# Walking Through Nanobody Mutations Against a Bacterial Ferredoxin

The target is a ferredoxin from bacteria, a small iron-sulfur protein that carries electrons; the sequence may be one domain of it.

Target, ferredoxin: MDNDPFQSLVKKLKIKPGVKHIFLCADQRRAKCCSYEDGMKSWDYLKNRTAELVREEKINVLRTKANCLRFCFKGPIIVIYPDAVWYHSCTPVVIEKILERHIKQGKVVKEYEINLRFLGKK

The binder is a nanobody, a single antibody domain that usually grips its target through three loops, CDR1 to CDR3.

Starting nanobody: QVQLQESGGGLVQPGGSLRLSCAASGDIGSFKFTGWYRQAPGHQRELVAVKFSSSSREYTESVKGRFTISRDNARKMVYLQMNSLKPEDTAVYYCNAMVKLRYDDSDDTYFYWGQGTQVTVSS

A model of the two together, with the target as the first chain:
Amino acid sequence: MDNDPFQSLVKKLKIKPGVKHIFLCADQRRAKCCSYEDGMKSWDYLKNRTAELVREEKINVLRTKANCLRFCFKGPIIVIYPDAVWYHSCTPVVIEKILERHIKQGKVVKEYEINLRFLGKK
Amino acid sequence: QVQLQESGGGLVQPGGSLRLSCAASGDIGSFKFTGWYRQAPGHQRELVAVKFSSSSREYTESVKGRFTISRDNARKMVYLQMNSLKPEDTAVYYCNAMVKLRYDDSDDTYFYWGQGTQVTVSS
Repeated sequence: MDNDPFQSLVKKLKIKPGVKHIFLCADQRRAKCCSYEDGMKSWDYLKNRTAELVREEKINVLRTKANCLRFCFKGPIIVIYPDAVWYHSCTPVVIEKILERHIKQGKVVKEYEINLRFLGKK
Repeated sequence: QVQLQESGGGLVQPGGSLRLSCAASGDIGSFKFTGWYRQAPGHQRELVAVKFSSSSREYTESVKGRFTISRDNARKMVYLQMNSLKPEDTAVYYCNAMVKLRYDDSDDTYFYWGQGTQVTVSS
């Protein structure tokens, strides 16, 4: 079994098809969806809490700080792939709900879900 | 390296008040935030109150105006004042903290949890 650098990183990050990946808008040079401070509070919470879930509860989840998700209203904004679910008002309290319900149980947190309409869908 | 110990739980009638305390000890350099979680039987654990290193605080909607989180950094104490208690506030309450360790040169922070204290609101 060769020690391929890509395979080492895939193993370390536990990347598999279907793994949930959380993207949070934060660290923007110009505050658009929320203040810089509010975005970074949410990022710090998300980063540390997901690391704890992976380490202690063996829940496979990835997270990324995005400078901007182009959704510049009622931030911080989260999107989760592959589910393609978008959340508004993602403070640490809301992030904890998302982690406990959506990540652990697969249940969308409806009160913070952004209702999306795709072209050709009802 | 860090330990959190809650106290102040108990039985209280609806409309009553309790003050929870959480003593933090160990190699604490700074708190990134401190918070209180609760878990009722048959329910998901929820974050009810958080206080950041700044003066800002956040509460879940069901406790806004009734609960107040505070922190004494010198004593390393975290408090949750709970007023106008309702039966739906019955839960085990956990103190937590996200901490930068005193002797750690990295930017890493770590979550620590207390053992929990029972709050029961019943007539």

Numbering runs sequentially along each chain, so it will not match standard antibody schemes. Every structure and every binding effect described here was computed, not measured, and any of them could be mistaken.

## The site on the target

The site is mostly helical. Its residues fall in two stretches of the target, K41 to E56 and T91 to Q105, with T91 in a loop. The surface is rich in charge: K41, R49, R55 and K97 are positive, while D44, E52, E56 and E96 are negative. Y45, P92 and V93 offer less polar patches between them.

In the starting model, the binder's K32 (CDR1) formed a salt bridge with the target's D44, and F33 beside it lay against Y45. In CDR2, F52 covered K41 and P92, while E58 hydrogen-bonded to T91. In CDR3, F111 sat among Y45, N48, R49 and E52. The framework helped too: Y37 and L47 touched Y45 and E96, and E46 paired with K97.

Each variant below is compared with the template, the best design so far. At first, that is the starting nanobody.

## T109A

This CDR3 mutation had a positive predicted effect, and T109A was carried forward into the template. T109 had hydrogen-bonded to the target's N48; A109 kept only marginal contact with it. The contacts therefore do not explain the gain. At most, they suggest that this hydrogen bond was worth little here.

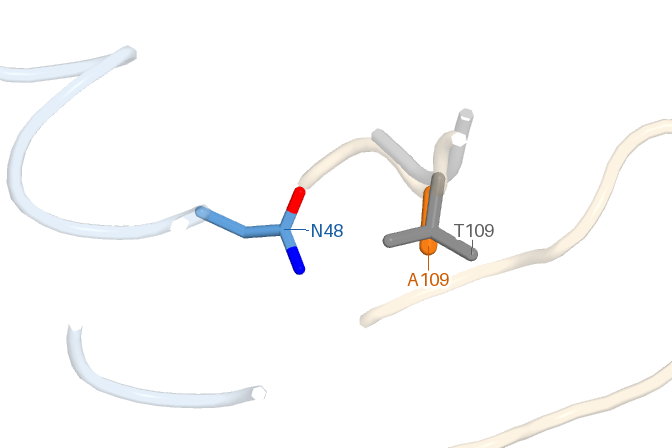
Close-up of T109A, with the old side chain in gray, the new one in orange and the target's N48 in blue. Each close-up shows one of several predicted models, with close polar atoms joined by dashes; the discussion ignores those that don't recur across predictions.

## S53P + S54G

These neighboring CDR2 mutations made no clear difference to predicted binding, and the template stayed as it was. S53 had no lasting contact with the target, and neither did P53. S54 had only brushed E37 and K41, a touch that G54 gave up. The small change in contact fits the small effect.

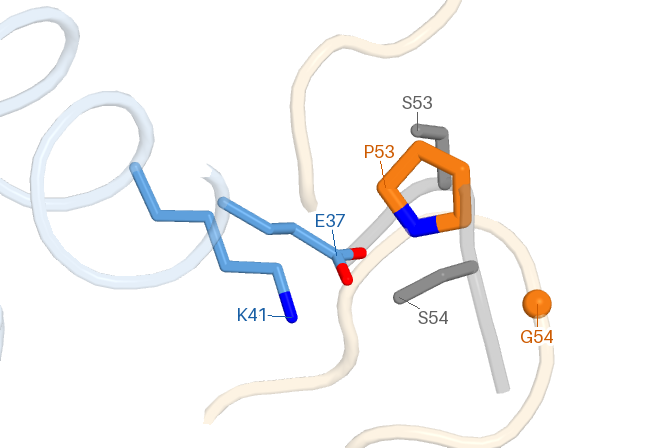
Close-up of S53P and S54G near the target's E37 and K41.

## F33L + E58H

This pair, one mutation in CDR1 and one in CDR2, scored below the template in the predictions and was dropped. L33 still rested on the target's Y45, as F33 had. The clearer change was at position 58: E58 had hydrogen-bonded to T91 and to the backbone of V93, and H58 kept only packing against T91. Losing those hydrogen bonds may have hurt, but the pair does not separate the two mutations.

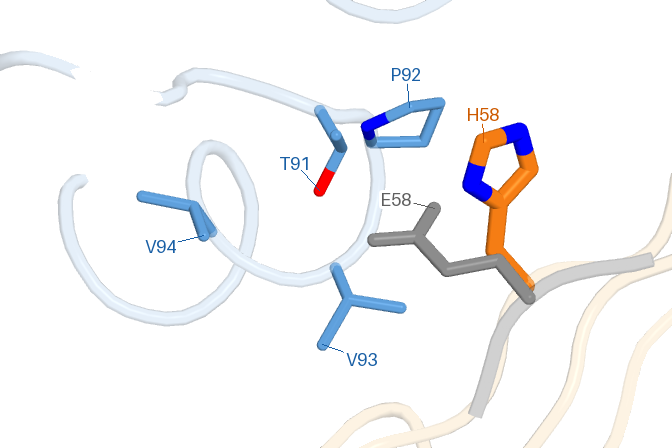
Close-up of E58H beside the target's T91, P92, V93 and V94.

## K32Y + E58V

Here the predicted effect was strongly negative, so the template was unchanged. K32 had paired with the target's D44, and E58 had hydrogen-bonded to T91 and the V93 backbone. Neither new side chain was placed reliably in the model, so their contacts cannot be read. Tyrosine has no positive charge to offer D44, and valine's side chain cannot hydrogen-bond, which may be why the pair fared so badly.

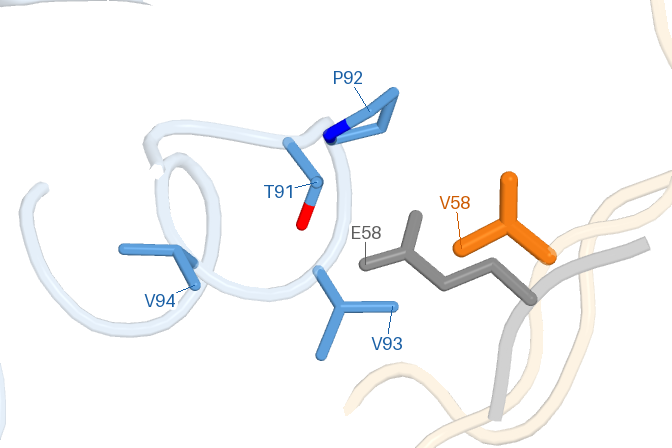
Close-up of E58V beside the target's T91, P92, V93 and V94.

## F33Y + F111R

With CDR1 and CDR3 changed together, the variant scored below the template in the predictions and was not kept. Y33 stayed against the target's Y45. R111 gave up F111's contacts with Y45 and N48, formed a salt bridge with E52 and sat close to R49, a like charge.

Other contacts moved as well. E58 exchanged its hydrogen bond to T91 for a salt bridge with K41, and the framework's E46 lost its salt bridge with K97. These losses may have outweighed the new pairing at E52, though neither mutation can be blamed alone.

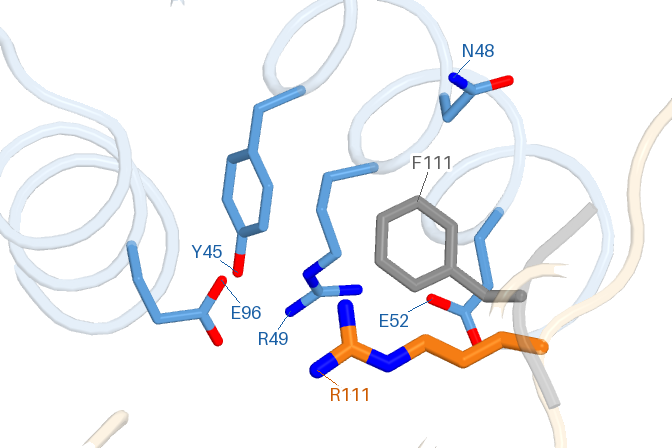
Close-up of F111R among the target's Y45, N48, R49, E52 and E96.

## F52L + F111R

This pairing of a CDR2 and a CDR3 mutation had a strongly positive predicted effect, and both were carried forward. L52 covered K41 and P92 just as F52 had. R111 lay along R49 and E52 and formed a salt bridge with E96, despite the nearby positive charge of R49.

The whole binder also shifted on the target. K32 and F33 both gained contact with N48, and F33 reached D44, while L47 lost Y45. Arginine's positive charge suits the acidic E52 and E96, a likely part of the gain, but the pair leaves the share of F52L unknown.

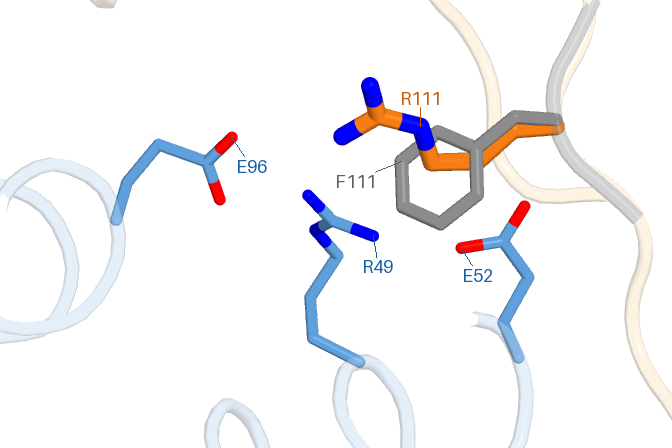
Close-up of F111R near the target's R49, E52 and E96, with the old binder laid onto the new pose.

## F33W + E58D

Against the new template, this CDR1 and CDR2 pair left predicted binding about level, and neither mutation was kept. F33 had touched the target's D44, Y45 and N48; W33 gave up D44 and reached R49. K32 lost its contact with N48.

At position 58 the contacts grew. E58 had only rested on P92 in this pose, whereas D58 hydrogen-bonded to T91 and to the backbone of V93. A benefit there could have offset a cost at position 33, but the pair alone cannot show it.

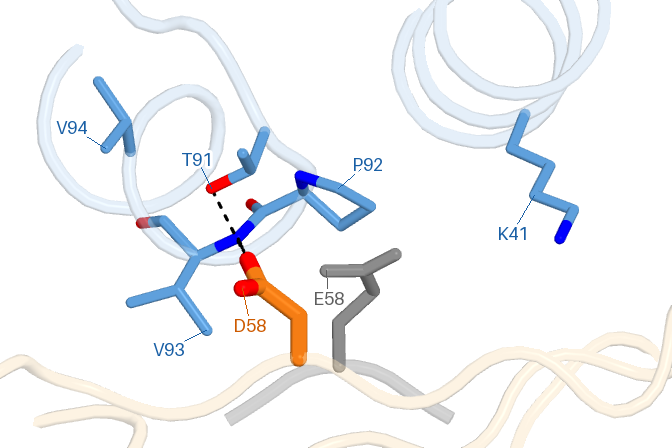
Close-up of E58D near the target's K41, T91, P92, V93 and V94.

## F33W + D107S

The predicted effect of this CDR1 and CDR3 pair was strongly negative, and the template stood. W33 rested on the target's Y45 and R49, without the D44 and N48 contacts of F33. Position 107 had no lasting contact before or after.

Elsewhere, K32 let go of N48, D108 of R55 and Y110 of E56, although R111 gained a salt bridge with E52. The loss of several contacts across the site fits the poor result, but does not say which mutation caused it.

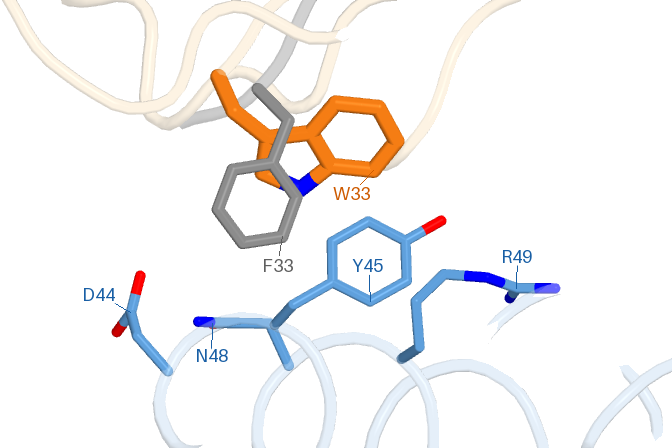
Close-up of F33W near the target's D44, Y45, N48 and R49.

## F33Y

Made alone, this CDR1 mutation scored far below the template in the predictions, and F33 was retained. Y33 touched the target's Y45 and R49 but not D44 or N48. K32 also lost N48, D108 lost R55 and Y110 lost E56, while R111 gained a salt bridge with E52. Tyrosine differs from phenylalanine only by a polar hydroxyl, so this spot seems to prefer the plain ring.

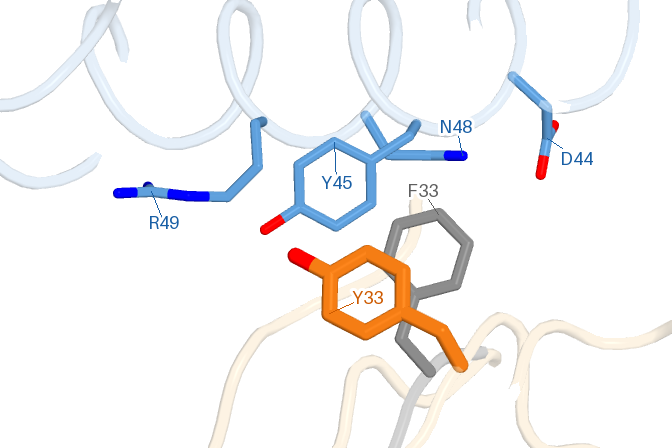
Close-up of F33Y near the target's D44, Y45, N48 and R49.

## F33W

Tryptophan alone at position 33 also had a strongly negative predicted effect, and the template did not change. F33's contacts with the target's D44, Y45 and N48 were the ones at stake, but W33 was not placed reliably, so nothing firm can be said about what replaced them. The larger ring system may simply fit this spot less well.

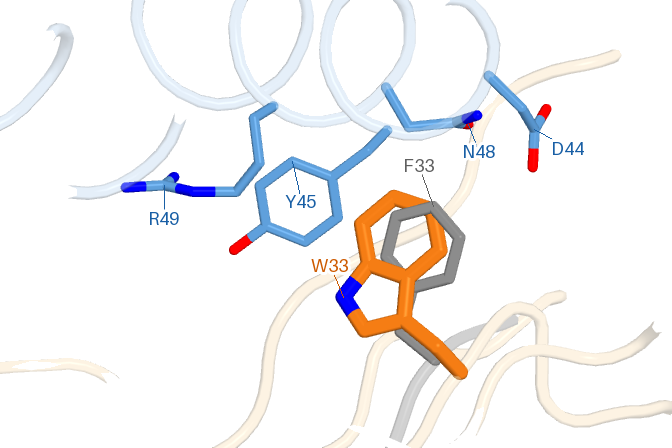
Close-up of F33W near the target's D44, Y45, N48 and R49.

## R111F

Restoring phenylalanine at this CDR3 position, with L52 still in place, scored far below the template in the predictions. R111 was kept. F111 regained contact with the target's Y45 and N48 and still touched R49 and E52, but the salt bridge with E96 was gone.

The binder shifted again: Y37 exchanged its hydrogen bond to E96 for one to Y45, and K32 and F33 both left N48. Phenylalanine has no charge to pair with the acids here, which probably contributed.

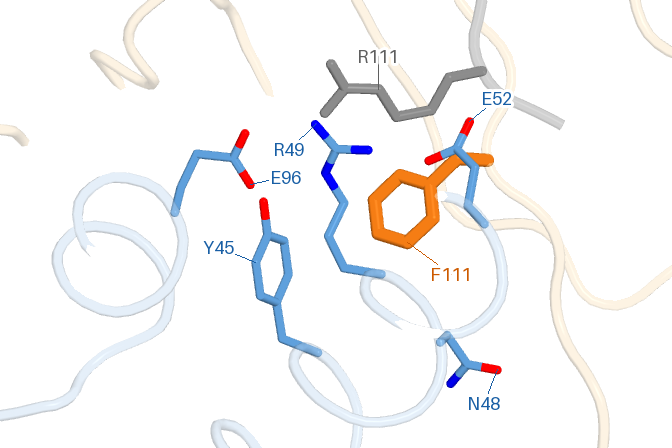
Close-up of R111F among the target's Y45, N48, R49, E52 and E96.

## R111S

Serine at the same position also had a strongly negative predicted effect, and R111 stayed. S111 hydrogen-bonded to the target's E52 but lost the salt bridge with E96 and the packing against R49. K32 again lost N48, and Y37 again turned from E96 to Y45. A short, uncharged side chain seems a poor substitute for arginine's reach and charge.

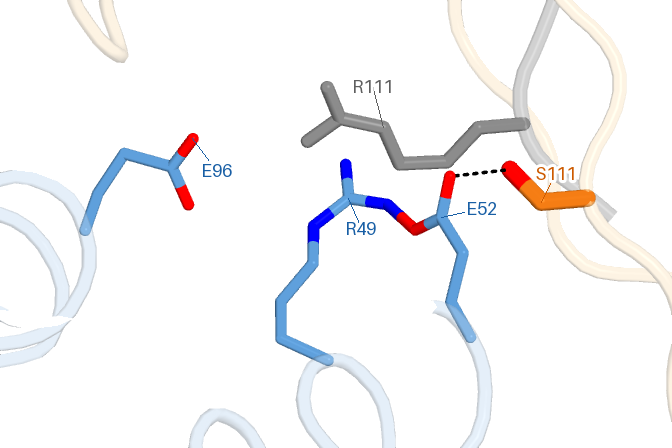
Close-up of R111S near the target's R49, E52 and E96.

## F33W + K100R

This CDR1 and CDR3 combination scored far below the template in the predictions and went no further. K100 had no lasting contact with the target, and neither new side chain was placed reliably. F33W alone had done just as badly against this same template, so K100R is not needed to explain the result.

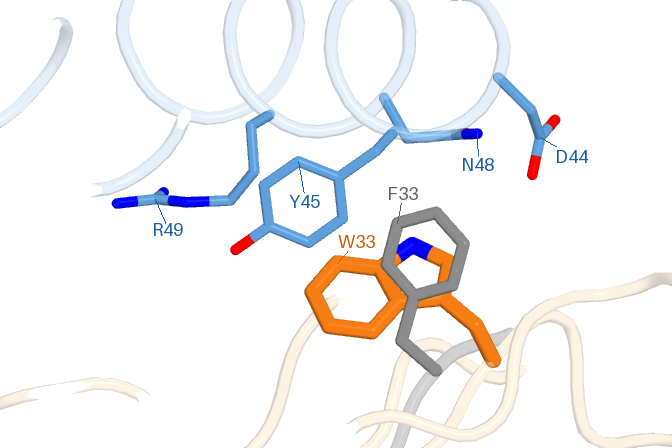
Close-up of F33W near the target's D44, Y45, N48 and R49.

## E58D + L101H

With one mutation in CDR2 and one in CDR3, this variant had a positive predicted effect, and both mutations joined the template. E58 had only rested on the target's P92. D58 touched P92 and V93 and hydrogen-bonded to T91 and to the V93 backbone, although L52 lost its own contact with P92.

Position 101 had no lasting contact before or after. The new hydrogen bonds are the likelier source of the gain, but L101H was never tested apart from them.

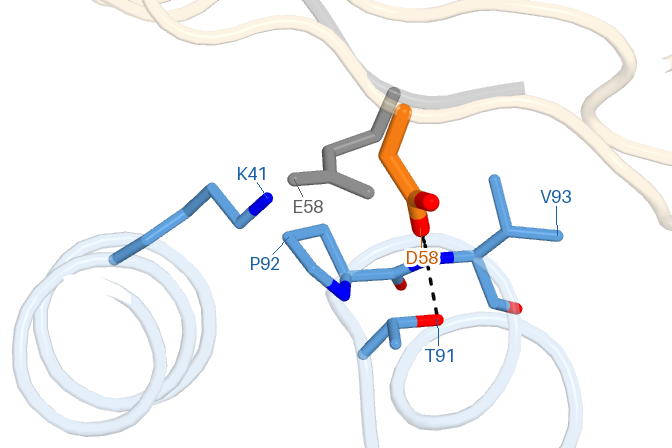
Close-up of E58D near the target's K41, T91, P92 and V93.

## F33W

Against the template now carrying D58 and H101, tryptophan at position 33 again had a negative predicted effect, though a less severe one than before. F33 was kept. W33 held on to the target's Y45 and N48 and added R49, but lost D44. More contact with R49 evidently did not compensate, perhaps because the bulkier side chain fits less well.

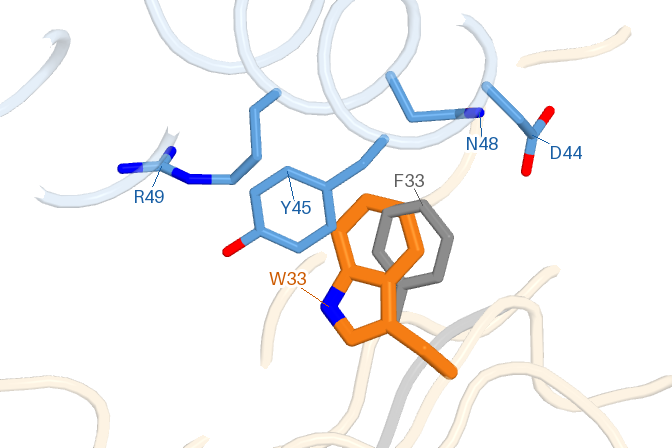
Close-up of F33W near the target's D44, Y45, N48 and R49.

## K100R

This CDR3 mutation left predicted binding essentially unchanged, and K100 stayed. Neither lysine nor arginine had a lasting contact with the target. Both are positively charged, so little was altered either chemically or at the interface.

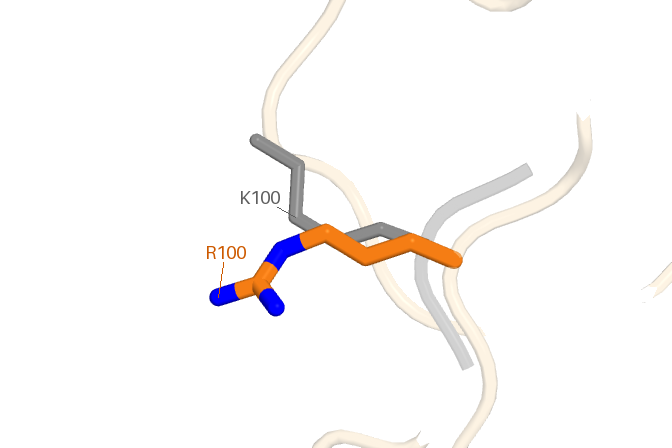
Close-up of K100R, where no target residue is close enough to be drawn.

## The best design

The best design overall was the E58D + L101H variant, which differs from the starting nanobody by F52L, E58D, L101H, T109A and F111R. Its predicted binding was far better than the start's, and its interface was modelled with confidence.

Best nanobody: QVQLQESGGGLVQPGGSLRLSCAASGDIGSFKFTGWYRQAPGHQRELVAVKLSSSSRDYTESVKGRFTISRDNARKMVYLQMNSLKPEDTAVYYCNAMVKHRYDDSDDAYRYWGQGTQVTVSS

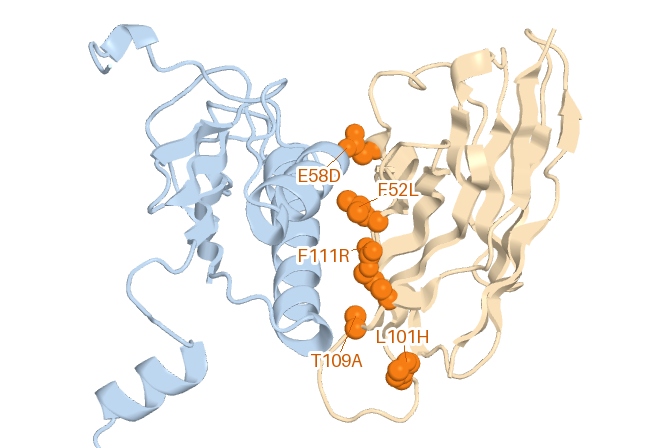
The whole final complex, with the target in pale blue, the binder in pale orange and the side chains that differ from the start as orange spheres.

## What this target wants from a binder

The predictions favor phenylalanine at position 33, resting on the target's D44, Y45 and N48. Tyrosine and tryptophan each did worse alone, so an added hydroxyl or a larger ring system is best avoided. Leucine was tried only alongside E58H and remains unsettled.

At position 111, they favor a long, positively charged side chain near E52 and E96. In the shifted pose, arginine far outscored phenylalanine and serine. Its value may depend on its surroundings, since F111R did poorly beside F33Y in the earlier pose.

Position 58 appears to want a short acid that can hydrogen-bond to T91 and the V93 backbone. Aspartate came out ahead beside L101H and level beside F33W, while histidine and valine appeared only in losing pairs.

Position 52 needs a nonpolar side chain over K41; leucine served well, though it was never separated from F111R. Lysine at 32 is a sensible choice near D44 and N48, but its one replacement was tested only with E58V. Alanine is favored at 109, where the final model shows the binder's backbone hydrogen-bonding to R55, flanked by D108 and Y110 against the same residue.

Positions 53, 54 and 100 offered little to gain from the changes tried. The broader lesson is to match charge to this charged surface, keep the plain aromatic ring at 33, and treat any mutation seen only in company as unproven.